# Shaping a Nanobody Interface on a Bacteroidota RNA-Binding Protein

The target is an RNA-binding protein from Bacteroidota, or possibly one domain of it. Its site is helical and mixes hydrophobic side chains with lysines, acidic residues and other polar groups.

Target sequence: MKNTNRSFDAKSLKNILKSFVSQRSLQKGMTNVRVCNAWKDVMGENVFKYTTQIRFSRKTLFIGIKSAALGMELSYKTDIIIKKMNTHLNGDYVNKIIIR

The binder is a 118-residue nanobody, numbered sequentially along its chain: QVKLEESGGGLVQAGGSLRLSCAASGSISSNYTMGWFRQAPGKEREFVADIFFGEGHTYYADSVKGRFTIYRDNYKNTVYLQMNSLKPEDTAVYYCNAFDFSEARGYWGQGTQVTVSS

Computed backbone of the complex, before any changes:
């Protein structure tokens, strides 16, 4: 990766630090968005329309399903859904899915 | 509508092998799983193995890892369960299951009996 904008004085260092903090916050937010979008892409529109909550925190995906029958069907498959999610995301982002 | 037909069950001695087959008929997308559950008398139905049709990702219950292998036929909607090193504890009715993510709907076969004698 190329090193850009590295010829600085001390004022530029403060701006670089602000940029690093902002970039880290954006990356964290983008990761959460990517994981939440992956649920829709992996599970499809019909499962998504029954999804009432998608929340991702500390590698755990919390899913609300407004159909008890669908929720039970999905709860049998959380481990294979995790594999499908992480393959879609190209990384080990999700460790656990909790369906409520 | 999807219909599932299991075959390959039977009686086998401990340490032996069986191969179960499940054929799906009807219109199936690439966004579905097929797999196996089992139920012994007086027990709850328990997960055995699943495969995604498409990417081919598999998952196994801990009790069967290393002994059972799930795989698919690339040219038809059929899944197989190769069961090796069978134990009496594997005795159960084995049910094929499919879940179509596009329809948000699960399907179950009628079951095939596997009996492992000691």
């Amino acid at each position: 990766m190329k090193n850009t904008n590295r010829s600085f004085d001390a004022k530029s260092l403060k701006n670089i630090l602000k940029s690093f903090v902002s970039q880290r916050s954006l990356q964290k937010g983008m990761t959460n968005v990517r994981v939440c979008n992956a649920w829709k892409d992996v599970m499809g529109e019909n499962v998504f329309k029954y999804t009432t909550q998608i929340r991702f925190s500390r590698k755990t995906l919390f899913i609300g399903i407004k159909s008890a029958a669908l929720g039970m069907e999905l709860s049998y498959k959380t481990d294979i859904i995790i594999k499908k999610m992480n393959t879609h995301l190209n990384g080990d982002y999700v460790n656990k899915i909790i369906i409520r | 509508q999807v219909k599932l037909e299991e075959s390959g069950g039977g009686l086998v001695q401990a340490g032996g092998s069986l191969r179960l087959s499940c054929a799906a008929s009807g219109s199936i997308s690439s966004n579905y799983t097929m797999g196996w559950f089992r139920q012994a008398p007086g027990k709850e139905r328990e997960f055995v193995a699943d495969i995604f049709f498409g990417e081919g990702h598999t998952y196994y219950a801990d009790s069967v890892k290393g002994r059972f292998t799930i795989y698919r036929d690339n040219y038809k909607n059929t899944v197989y369960l190769q069961m090796n090193s069978l134990k009496p504890e594997d005795t159960a009715v084995y049910y094929c299951n499919a879940f179509d993510f596009s329809e948000a709907r699960g399907y179950w076969g009628q079951g095939t009996q596997v009996t492992v004698s000691s």

At the outset, the binder's CDR3 loop lies against target M43, N46, V47, L70, E73, L74 and K77, while CDR2 meets target K77, D79, I80, K84 and T87. All structures and shifts in binding described here are computed from predicted interfaces, not measured. Each design is built on, and compared with, the best so far, called the template.

## 1. E55S+H57F+E103R

In the template, H57 rests on target T87, E103 grazes target N46, and E55 has no steady partner. With E55S+H57F+E103R applied, predicted binding is reduced. No reliable pose emerges to show which change is responsible, and the starting design remains the template.

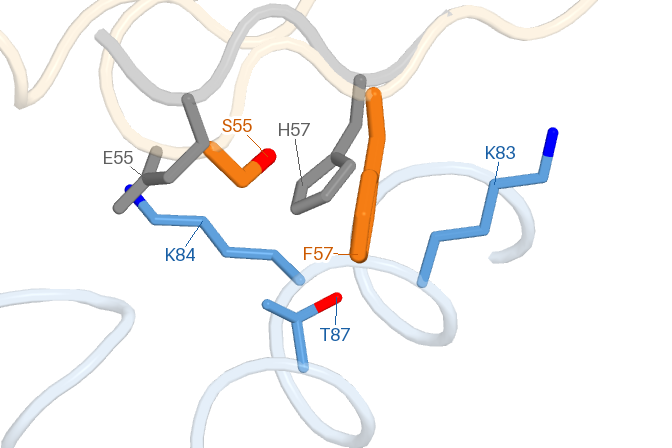
H57F and E55S overlaid on the template pose near target K83, K84 and T87, with old side chains gray, new ones orange and target residues blue. Each close-up shows one of several predicted models, with close polar atoms joined by dashes; the text goes by what most predictions agree on, which may be fewer bonds.

## 2. E55W+A104L

E55 makes no lasting contact, whereas A104 in CDR3 sits against target N46, V47 and L70. As long as E55W+A104L is included, the binder is expected to underperform the template. Its placement becomes uncertain. Leucine may crowd a space suited to alanine, although the tryptophan could also contribute.

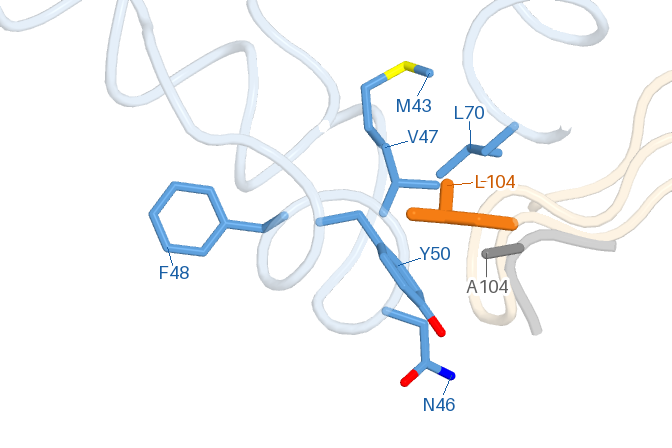
A104L overlaid on the template pose, with target N46, V47 and L70 among its neighbours.

## 3. T33N+G106E

T33 in CDR1 lightly touches target K77, as G106 in CDR3 does target E73. After T33N+G106E, the binder shows a predicted loss in affinity. No dependable pose results. Repulsion between the new glutamate and target E73 is plausible, but cannot be separated from the effect of T33N.

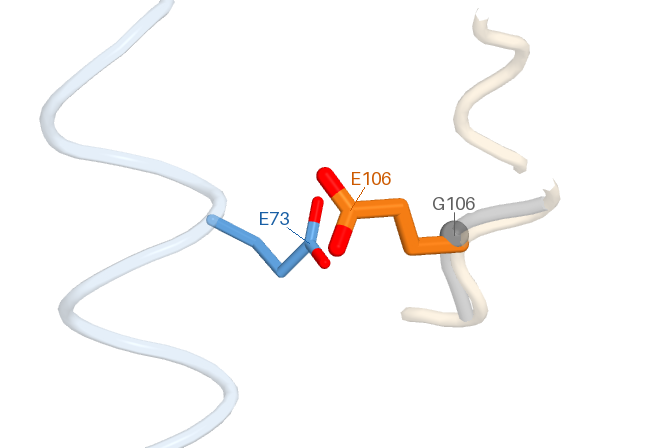
G106E overlaid on the template pose beside target E73.

## 4. F99H

F99 in CDR3 lies against target L70, E73, L74 and K77. Modelled engagement of the target by the F99H variant wanes. The binder cannot be placed with confidence, probably because the smaller, more polar histidine is a poor match for the leucines and the lysine's hydrocarbon stem.

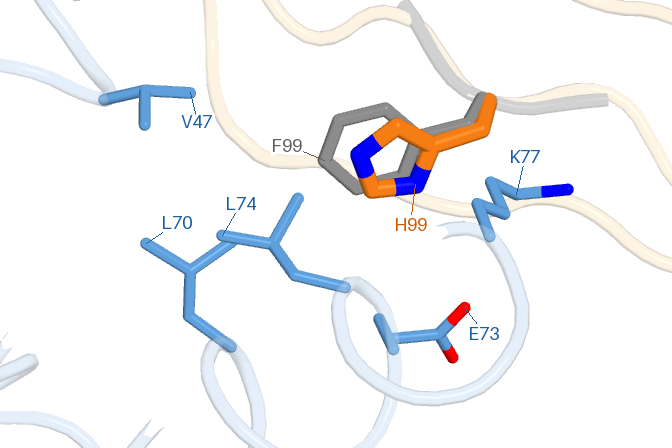
F99H overlaid on the template pose among target V47, L70, E73, L74 and K77.

## 5. H57S+T58V+E103A

In CDR2, H57 contacts target T87 and T58 has no steady partner, while E103 in CDR3 skims target N46. The H57S+T58V+E103A substitutions greatly enhance predicted affinity, and this design becomes the template. S57 now brushes target I80 and K83, V58 brushes K83, and A103 still skims N46. Such light contacts do not explain the gain, and no single change can be credited.

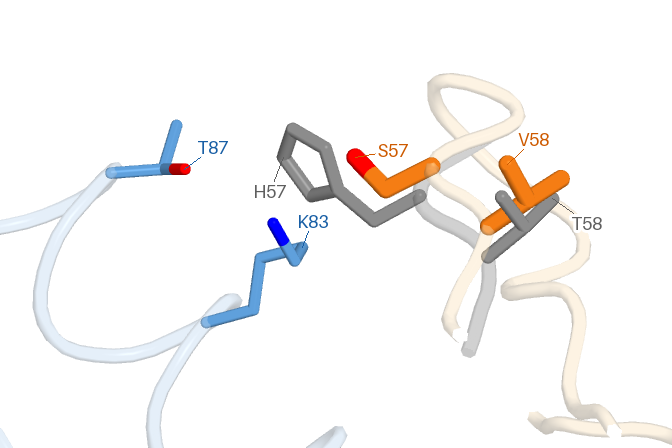
H57S and T58V near target K83 and T87.

## 6. V58S+F101I+A104V

V58 grazes target K83, F101 in CDR3 covers target M43 and I81, and A104 adjoins target N46, V47 and L70. With V58S+F101I+A104V applied, computed binding is sharply reduced. The pose is unresolved, so the cause is uncertain. Losing the aromatic ring or enlarging the alanine could each spoil the hydrophobic fit of CDR3.

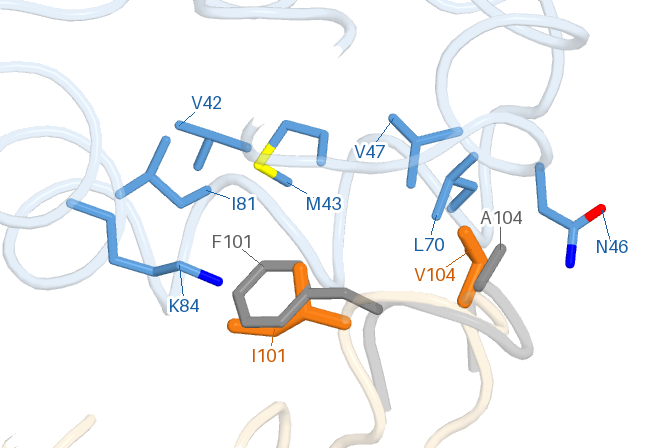
A104V and F101I with target residues including M43, N46, V47, L70 and I81.

## 7. Y59V

Y59 in CDR2 leans on target D79. As long as Y59V is included, the binder is predicted to outbind the template by a wide margin, and the change is carried forward. V59 contacts target I80 and K83 as well as D79. A compact, branched hydrophobic side chain probably settles against this helix more closely than the long phenol.

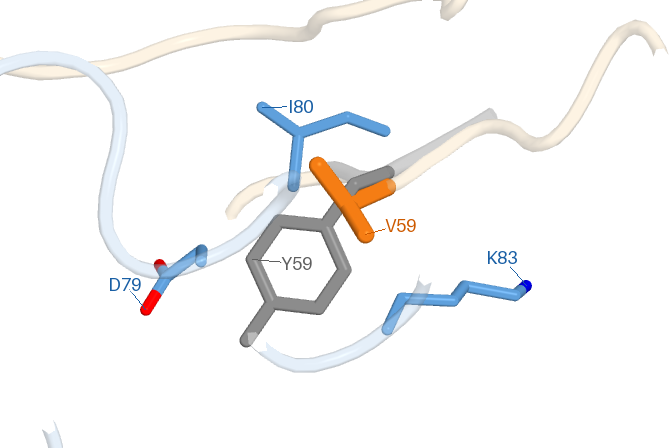
Y59V beside target D79, I80 and K83.

## 8. V59T+F99M+G106P

V59 meets target D79, I80 and K83; F99 meets target V47, L70, E73, L74 and K77; and G106 just reaches E73. After V59T+F99M+G106P, the binder shows a large predicted loss in affinity.

T59 keeps the same partners and P106 presses on target E73, but M99 only grazes target L70, L74 and K77. Loss of aromatic packing is a likely contributor, though it is not isolated. New contacts from binder N31 to the target V42 backbone and from binder F101 to target L74 do not compensate.

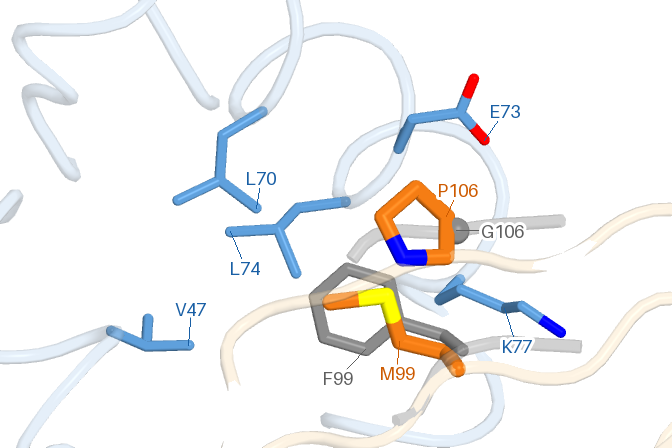
F99M and G106P with target V47, L70, E73, L74 and K77.

## 9. F52Y

F52 in CDR2 lies across target I80 and K84. Predicted engagement of the target by the F52Y variant persists essentially unchanged, and the template is retained. Y52 keeps the same partners, and binder F101 gains contact with target K84. The added hydroxyl appears to be tolerated without contributing much.

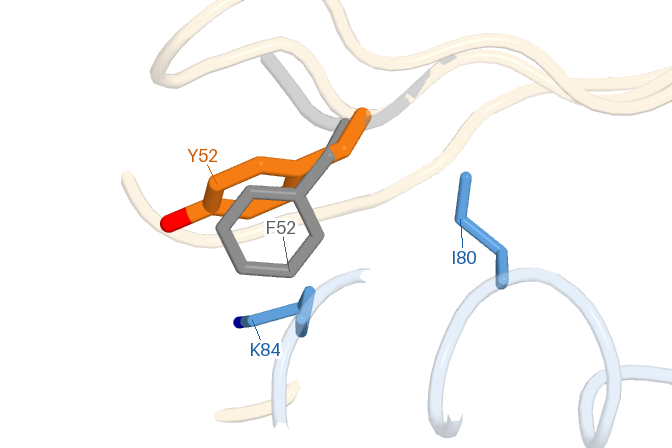
F52Y beside target I80 and K84.

## 10. F52R+N97H+F101W

F52 rests on target I80 and K84, N97 in CDR3 hydrogen-bonds to target K77, and F101 covers target M43 and I81. The F52R+N97H+F101W substitutions greatly reduce modelled affinity, leaving no trustworthy pose. Arginine may repel target K84, histidine may disrupt the hydrogen bond, and tryptophan may be too large.

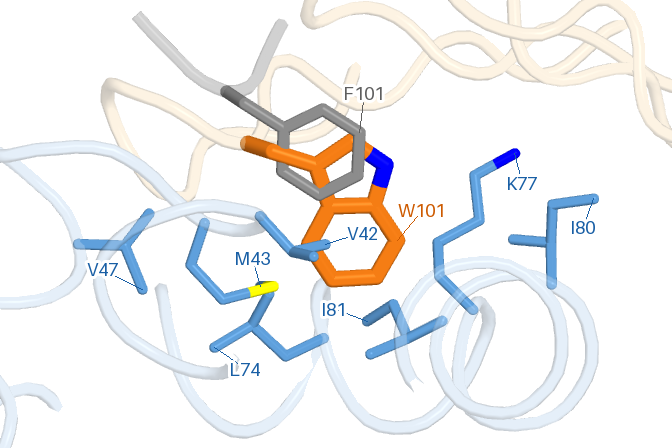
F101W overlaid on the template pose among target residues including M43, L74 and I81.

## 11. T33R

In the current template, T33 hydrogen-bonds to target K77 and lies against target I80. With T33R applied, binding is expected to be much reduced. R33 brings a positive charge close to target K77, and the pose shifts, plausibly through repulsion and added bulk.

Binder D50 and F52 lose their packing against target I80, and F52 also leaves target K84. Binder F47 now meets target K77 and I80, and binder D62 forms a salt bridge with target K83, but these gains fall short.

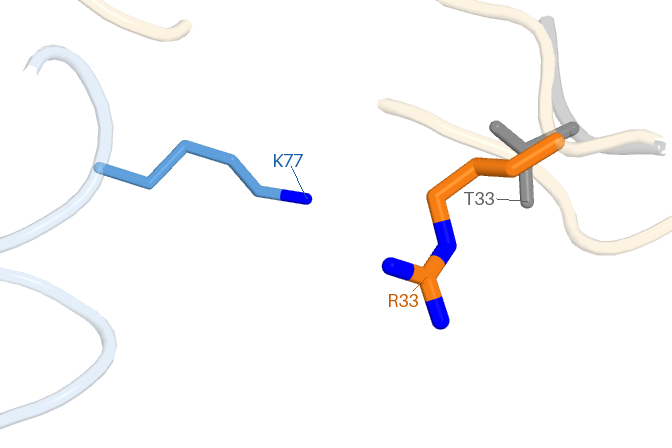
T33R near target K77, with the old binder overlaid on the new pose.

## 12. F52D+G106A

F52 spans target I80 and K84, and G106 is in marginal contact with target E73. As long as F52D+G106A is included, the binder is predicted to outbind the template, which it now replaces.

D52 keeps the ring's partners and adds a salt bridge to target K84, while A106 rests on target E73. Binder F101 gains contact with K84, and binder F99 leaves E73. Charge pairing and the extra methyl group may both help, but neither is tested alone.

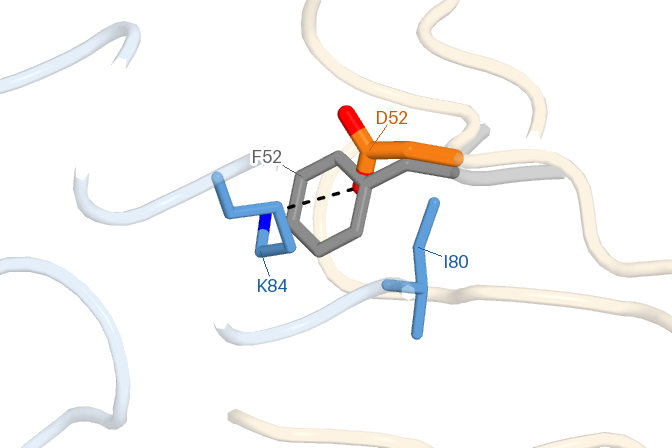
F52D beside target I80 and K84.

## 13. V58Y+N97A

V58 only brushes target K83, whereas N97 hydrogen-bonds to target K77. After V58Y+N97A, the binder shows a steep loss in computed affinity and has no well-defined pose. Alanine's side chain cannot accept a hydrogen bond from the lysine, which is a likely cost, although the bulky tyrosine may also disturb CDR2.

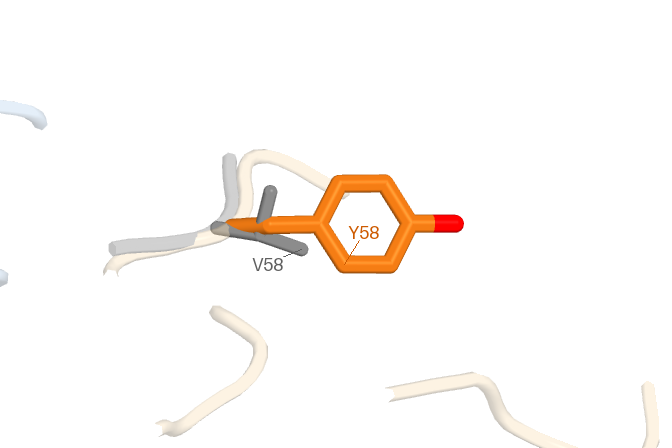
V58Y overlaid on the template pose, with no target residue close enough to draw.

## 14. D52E+N97Q+S102N

D52 pairs with target K84, N97 bonds to target K77, and the backbone of S102 bonds to target N46. Modelled engagement by the D52E+N97Q+S102N variant wanes markedly.

All these interactions survive, and Q97 adds a hydrogen bond to target E73. Elsewhere, binder E55 loses its salt bridge to target K84, S57 its packing against target K83, and F99 its packing against target V47. The longer side chains may keep their partners at the price of displacing their neighbours.

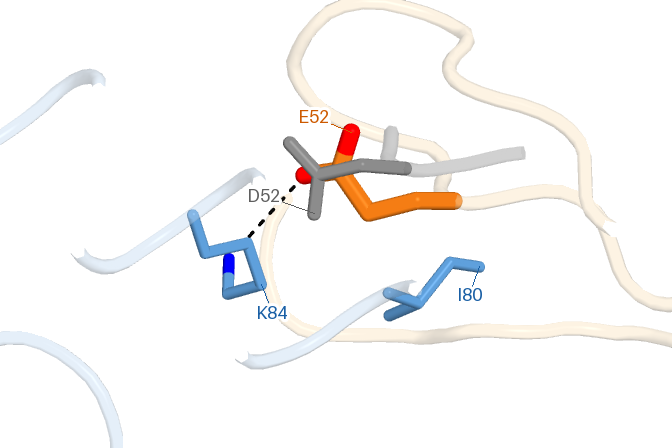
D52E beside target I80 and K84.

## 15. D52K+F99Y

D52 touches target I80 and pairs with K84, while F99 sits among target V47, L70, L74 and K77. The D52K+F99Y substitutions strongly reduce predicted affinity, and no clear pose remains. Lysine presumably turns attraction to target K84 into repulsion, and tyrosine may push a hydroxyl into hydrophobic surroundings.

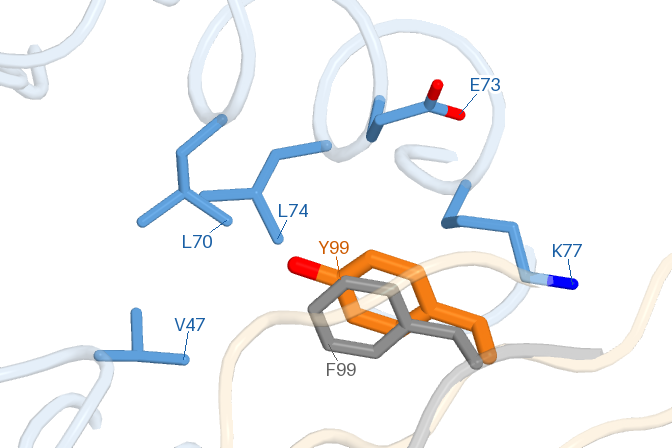
F99Y overlaid on the template pose among target V47, L70, E73, L74 and K77.

## 16. S102R

S102 in CDR3 makes a backbone hydrogen bond to target N46. With S102R applied, predicted binding is roughly maintained, and the template keeps its serine. R102 makes the same bond, which probably depends little on the side chain.

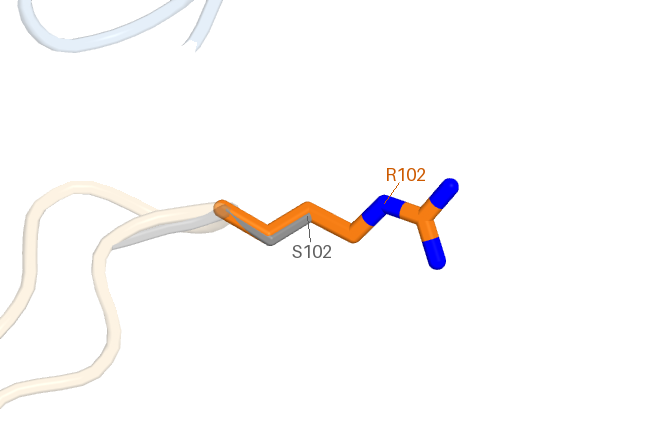
S102R, with no target residue close enough to draw.

## The resulting interface

The best design overall is design 12, which carries F52D+H57S+T58V+Y59V+E103A+G106A. It is predicted to bind far better than the starting nanobody, and its interface is modelled with confidence.

Final sequence: QVKLEESGGGLVQAGGSLRLSCAASGSISSNYTMGWFRQAPGKEREFVADIDFGEGSVVYADSVKGRFTIYRDNYKNTVYLQMNSLKPEDTAVYYCNAFDFSAARAYWGQGTQVTVSS

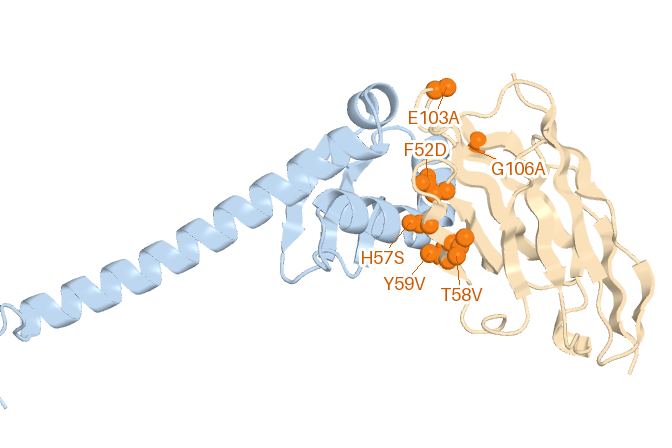
The whole final complex, with the target pale blue, the binder pale orange and side chains that differ from the start as orange spheres.

On the hydrophobic part of the site, the predictions favor phenylalanine at binder position 99, against target V47, L70, L74 and K77. They also support keeping F101 over target M43 and I81 and a small A104 beside target V47 and L70, though that evidence comes from combined changes. A compact valine at binder position 59 suits target D79, I80 and K83. Binder A106 lies against target E73, and the unvaried framework residues F37 and W108 cover target Y76.

Around the lysines, the predictions favor polar or acidic partners of suitable length. Binder T33, D50 and N97 surround target K77, while binder D52 and E55 pair with target K84. They disfavor arginine at binder position 33 and histidine at 99 and, less certainly, positive charge at 52, extra bulk at 104 and the replacement of N97. Arginine is tolerated at binder position 102, where the contact runs through the backbone, so positive charge seems chiefly worth avoiding where it faces a target lysine.